The target was large ribosomal subunit protein uL6: MSRIGKLPIAIPSGVEVKVGTEAVEVKGPKGVLVTPTHTELNYAVEDGHVVITRATETRTARAQHGLRRTLLANCIQGVTKGFSKTLEVIGVGYKVAVKGNLVELAVGFSHPVIMEMPEGVEAKVEGQKLTISGTSKEVVGEIAARIRRVRKPEPYKGKGIKYDNEQIRRKAGKSGGK

The starting design was a 68-residue minibinder: DDDEEERAARLRRMVRRYEARIDELLEELDAAEEEEDGGDDGEEIEAIEEELDRTIAREYYYFQRLYQ

Modelled complex:
Amino acid sequence: MSRIGKLPIAIPSGVEVKVGTEAVEVKGPKGVLVTPTHTELNYAVEDGHVVITRATETRTARAQHGLRRTLLANCIQGVTKGFSKTLEVIGVGYKVAVKGNLVELAVGFSHPVIMEMPEGVEAKVEGQKLTISGTSKEVVGEIAARIRRVRKPEPYKGKGIKYDNEQIRRKAGKSGGK
Amino acid sequence: DDDEEERAARLRRMVRRYEARIDELLEELDAAEEEEDGGDDGEEIEAIEEELDRTIAREYYYFQRLYQ
């Protein structure tokens, strides 16, 4: 984390980065994202790159430096290429549907679970696969995780909601693949 | 409007709380990484990273609403 923070971040064509006091605004073909700044870091745009430097030499500043560089790079990729996560709903009688910005899950409860997608996040259903997409990697990831937690895959038959590439095992409660 | 200002103040307080939590988690991660140089505590690191990811996403949720 901290080693990555020293590297300049290239600004691709079609992307505009505006450094403010509390936020960095990143504008690109797919939309606009804002990411918070940190008081112990300095942000600058120089020669087609964003450079983040430490204002202090504290442990907090060093750790934040790597994190904030990663978050800013994610914003740039998000407004250019976007991010998505695909989930698969497995189980007899289990269903997934999308109505506007609402995701509806029929996964064995006495009532369907309805989740509203936040602004900037899209949901698409194809069969038993649900794809969550948007510009923010962090928000897309969290929304996908919330959906999976509605009915985690059970270890024996794999019934539940899983990530598309997830391996289901009897001891799947702890994923080593982080 | 006074109602918007009060809402913005609440949102800013939430963002600051998540920022403080992120700082704590980064310190925990740094400490755990130092210990792991000589051990196999990868599970502790993974748990801290997972909590960090959730905290960042929640902060972004509130932060985006502050700037809409």

The site combined a helical face of the target, running from R59 to L71, with strand residues A23 and V34 to P36 and another helix bearing E138 and E142. Binder helix 1 met the helical face largely through acidic side chains, while helix 2 laid mostly hydrophobic ones across the site. All structures and binding effects described here were model predictions, and experiments might show otherwise.

The first trial introduced Y67E, whose predicted effect on affinity was strongly detrimental. In helix 2, binder Y67 had hydrogen-bonded to target E22 and rested against target A23. The variant had no reliable pose, but glutamate would plausibly both forfeit the ring's packing and repel E22.

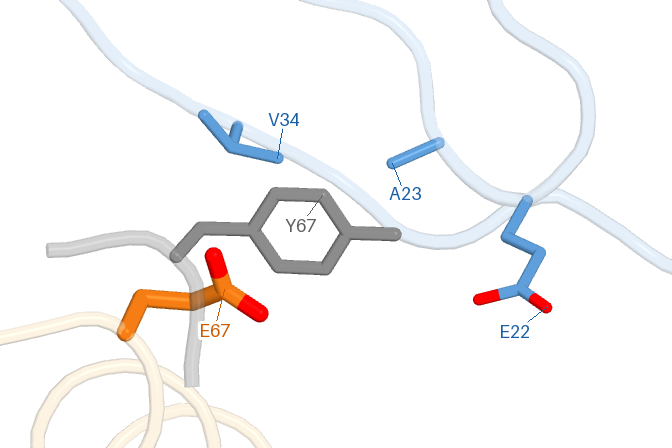
Y67E near target E22, A23 and V34, with the old side chain in gray, the new one in orange and target residues in blue. Dashes in these pictures mark polar contacts in a single prediction; only those that persist from model to model count as bonds in the text.

The next variant, bearing E19D and R54F, was predicted to bind more weakly than the current lead. Binder E19 had formed a salt bridge from helix 1 to target R68, whereas R54 in helix 2 had only grazed target E142. A shorter acid might reach R68 less easily, but the variant's placement was uncertain and neither edit was tested alone.

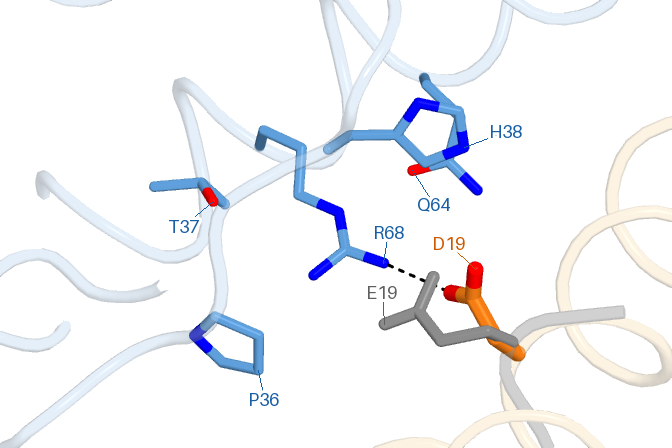
E19D beside target P36, T37, H38, Q64 and R68.

With L26D and E50R, the modelled complex was far looser. In helix 1, binder L26 had packed against target A63 and Q64, while binder E50 had made no lasting contact. No dependable pose emerged. A charge in place of a packed leucine seemed the likelier cause, although E50R could not be excluded.

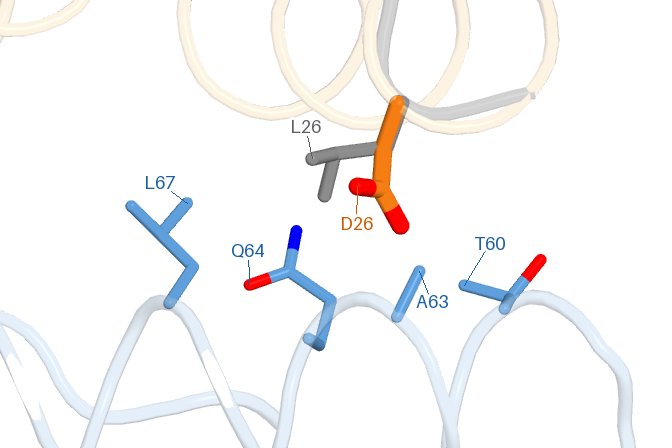
L26D, laid onto the earlier design's pose, with target T60, A63, Q64 and L67.

F63W was expected to weaken the complex greatly. Binder F63, in helix 2, had lain against target A23, V34, T35 and P36. The variant could not be placed with confidence, perhaps because this strand surface left too little room for the larger indole ring.

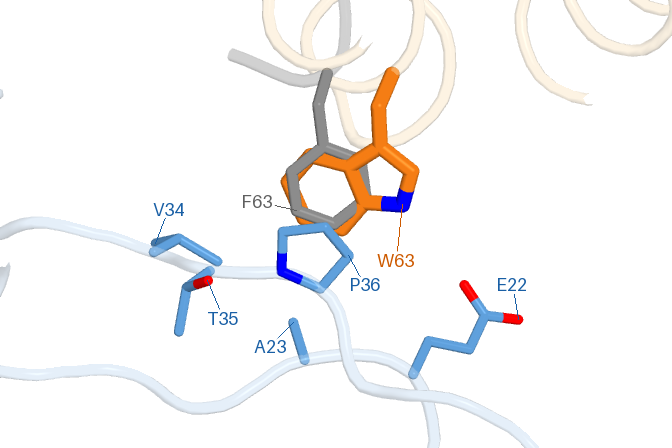
F63W with target E22, A23, V34, T35 and P36.

The F63D mutant looked, in prediction, like a large step backward. It too lacked a trustworthy pose. Aspartate presumably suited the mostly nonpolar patch poorly, since it would have to shed water and sit near the like charge of target E22.

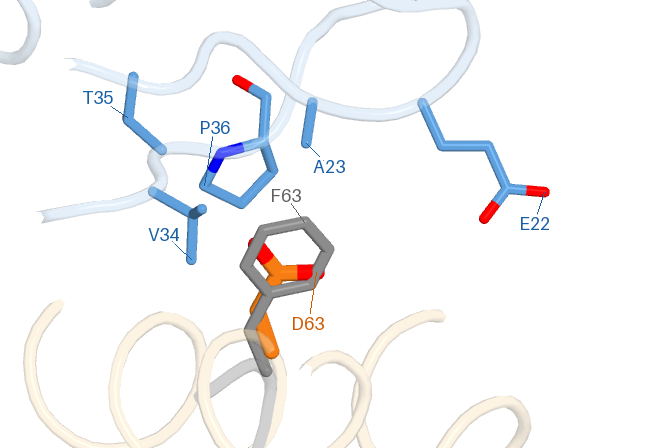
F63D, superposed on the earlier design's pose, with target E22, A23 and V34 to P36.

The computed effect of E19P on binding, judged against the current lead, was a reduction. The salt bridge to target R68 gave way to glancing contacts with target H38 and Q64. Elsewhere, binder E27 gained a hydrogen bond to target T60, and binder E59 reached target P36 and R68. These gains apparently did not offset the lost bridge or proline's tendency to disrupt a helix.

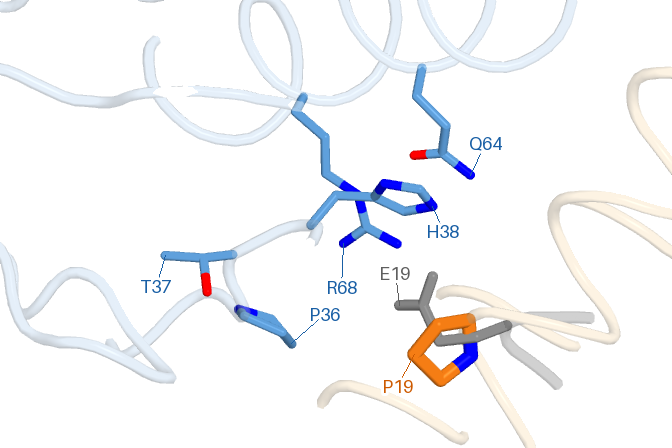
E19P among target P36, T37, H38, Q64 and R68.

Together, A31D and F63A had a beneficial effect on predicted affinity. Binder position 31, previously unengaged in helix 1, formed a salt bridge with target R59, while the new alanine retained only target P36 of the phenylalanine's partners. Binder E19 traded target R68 for H38, and binder E27 gained a backbone hydrogen bond with target R59. Alanine may have been tolerated because it brought neither excess bulk nor charge, but the credit could not be divided. Both edits were carried forward.

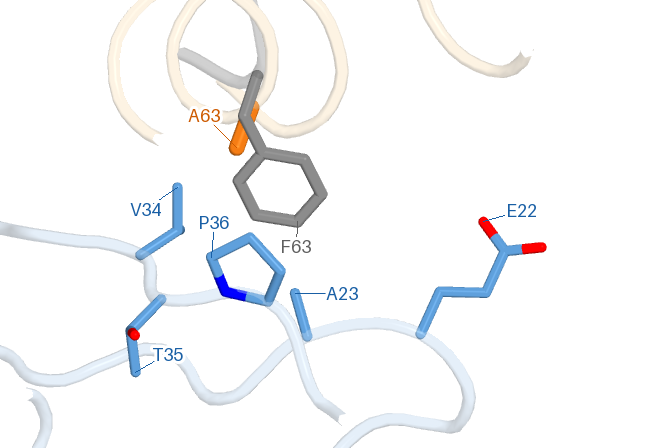
F63A alongside target E22, A23, V34, T35 and P36.

Modelled binding of the I56F variant was far weaker than that of the current lead. Binder I56, in helix 2, had nestled against target L67, L71 and E138. No secure pose was found for the variant, suggesting that this hydrophobic patch accommodated a branched aliphatic side chain better than a broad ring.

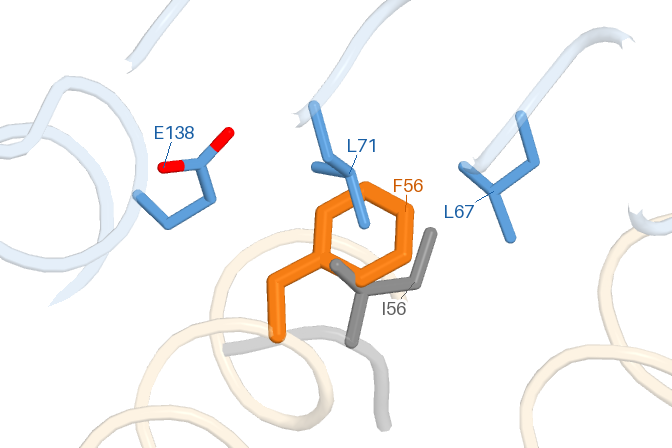
I56F with target L67, L71 and E138.

The complex bearing Y61I was predicted to be tighter. Tyrosine at this helix 2 position had made no stable contact, whereas isoleucine packed against target V139, and binder Q68 also came to rest on target V32. The compact nonpolar side chain probably matched V139 better. Y61I joined the current lead.

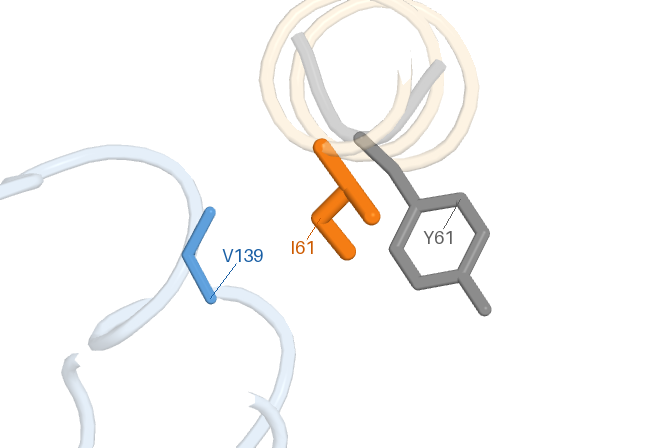
Y61I next to target V139.

The pair A57H and E59R was expected to weaken the complex severely. In helix 2, binder A57 had sat against target E142, and binder E59 had touched target P36 and paired with target R68. The variant's pose was unresolved. Histidine may have crowded a close approach, arginine may have repelled R68, or both.

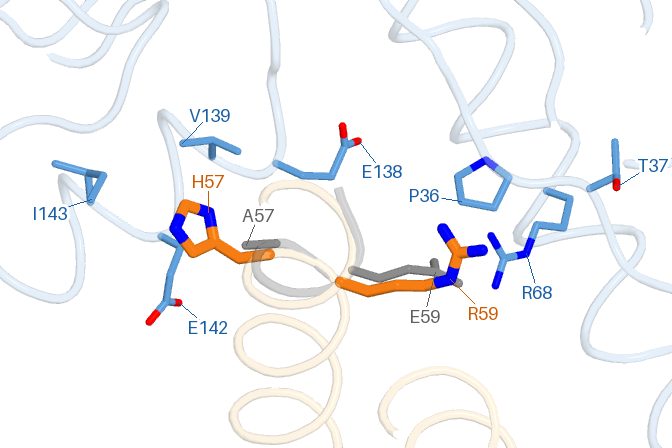
A57H and E59R, laid onto the earlier design's pose, with target residues including P36, R68, E138 and E142.

R65L looked like a wash in the prediction. Neither arginine nor leucine at this helix 2 position engaged the target consistently, which probably explained the indifference. The edit was not retained.

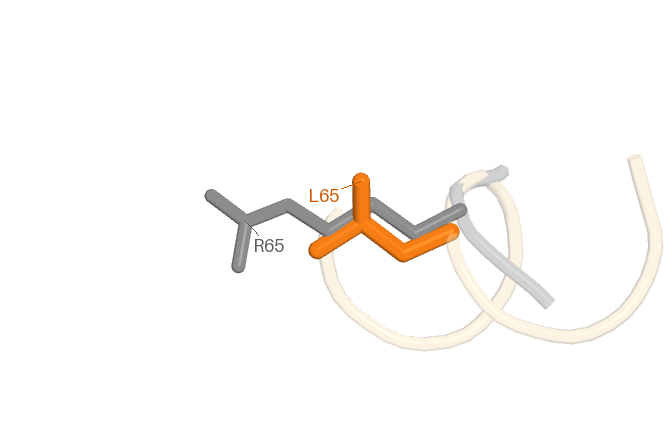
R65L, with no target residue close enough to be drawn.

The effect of D30E on computed binding was about neutral. Like aspartate, glutamate in this part of helix 1 packed against target R59 and formed a salt bridge with it. Binder Q68 lost its contact with target V32 at no evident cost, and the current lead stood.

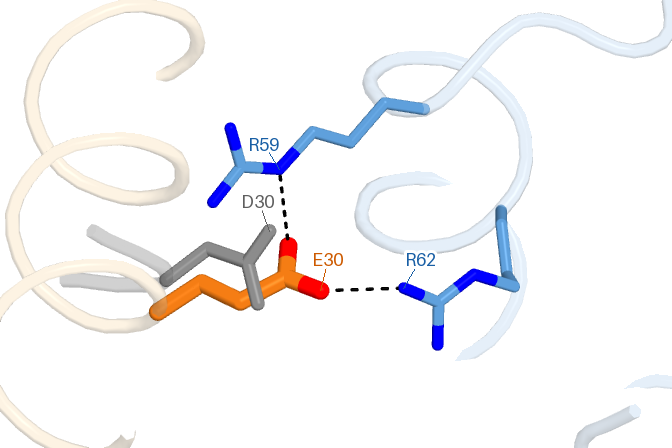
D30E near target R59 and R62.

Combining L26M with I61Q was strongly detrimental to predicted affinity. Methionine kept leucine's contact with target A63 but exchanged target Q64 for L67. Glutamine merely brushed target P118 and V139, and binder D30 stopped packing against target R59. Losing the nonpolar contact at V139 was a plausible cause, although the edits were not separated.

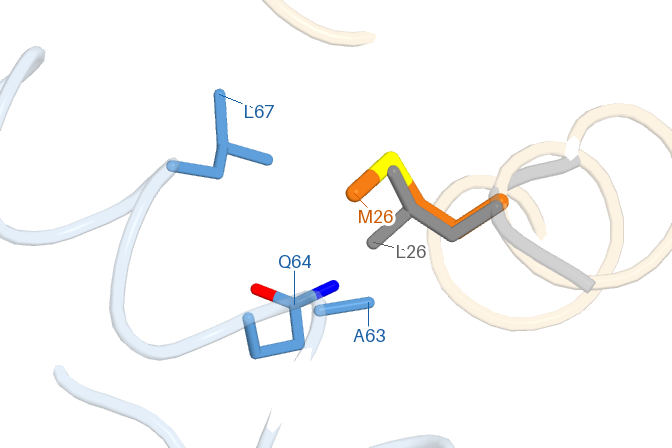
L26M with target A63, Q64 and L67.

The variant carrying D23A and Y67H was predicted to bind far more weakly. In helix 1, binder D23 had hydrogen-bonded to target H38 and Q64 and leaned on T60, whereas alanine met only target A63. Histidine kept none of the tyrosine's contacts with target E22, A23 and V34. The binder adopted a different pose, possibly because both helices had lost an anchor.

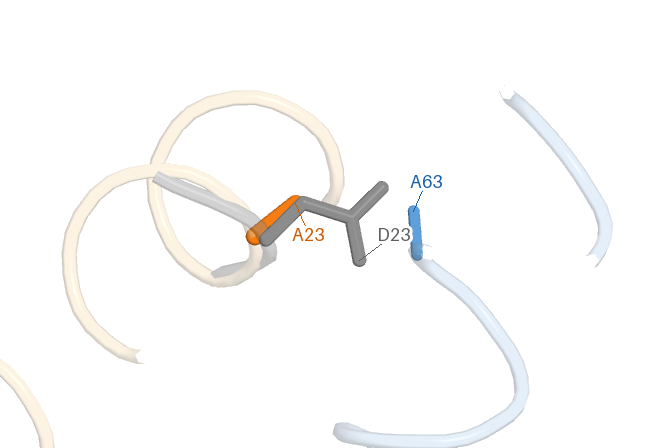
D23A near target A63, with the old binder laid onto the new pose.

With D30L, the modelled complex was tighter than with the current lead. Leucine gave up the salt bridge to target R59 but still packed against it, presumably along its aliphatic stem. Binder E27 and E34 formed new bridges to that arginine, which may have compensated, and binder Y60 gained a hydrogen bond to target T35. Binder E19 lost target H38, and binder D23 no longer leaned on target T60. The edit was kept.

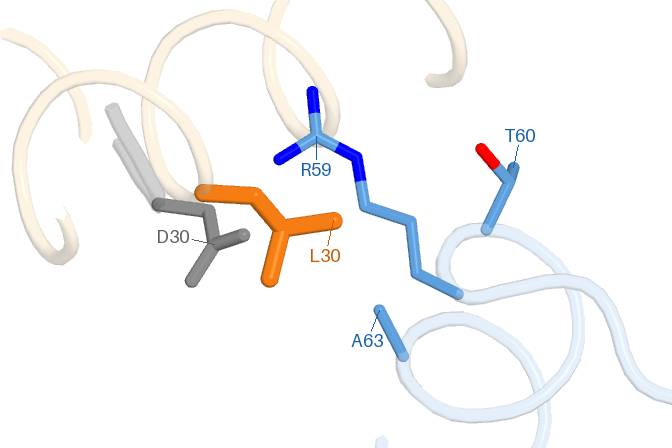
D30L beside target R59, T60 and A63.

The best design overall carried D30L, A31D, Y61I and F63A, and was predicted to bind far better than the start, with a confidently modelled interface: DDDEEERAARLRRMVRRYEARIDELLEELLDAEEEEDGGDDGEEIEAIEEELDRTIAREYIYAQRLYQ

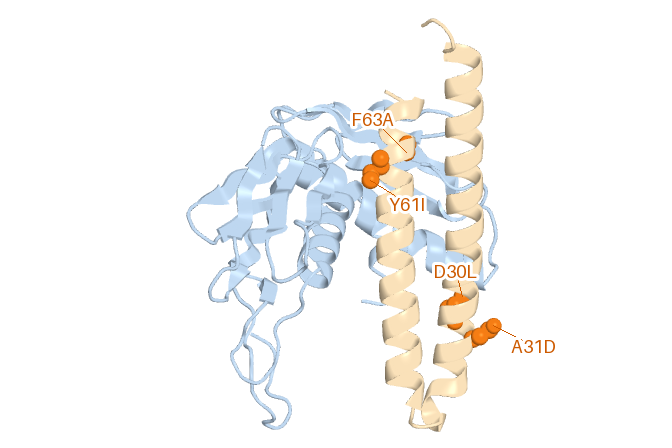
The final complex, with the target in pale blue, the binder in pale orange and side chains that differ from the start as orange spheres.

On binder helix 1, the predictions favored surrounding target R59 with acids at positions 27, 31 and 34 and a leucine at 30. They also favored keeping binder E19 near target R68 and, on the evidence of paired edits, binder D23 for hydrogen bonds to target H38 and Q64 and binder L26 for nonpolar packing.

On helix 2, they favored isoleucine at 56 against target L67 and L71, isoleucine at 61 against target V139, and tyrosine at 67 beside target E22. Binder Y60 contacted target T35, P36 and L71 but was never varied, and alanine sufficed at 63 when accompanied by A31D. The predictions argued against bulkier rings at 56 or 63, acids at 63 or 67, and proline at 19. Less certainly, they disfavored an acid at 26, a larger residue at 57, a positive charge at 59 and a polar side chain at 61.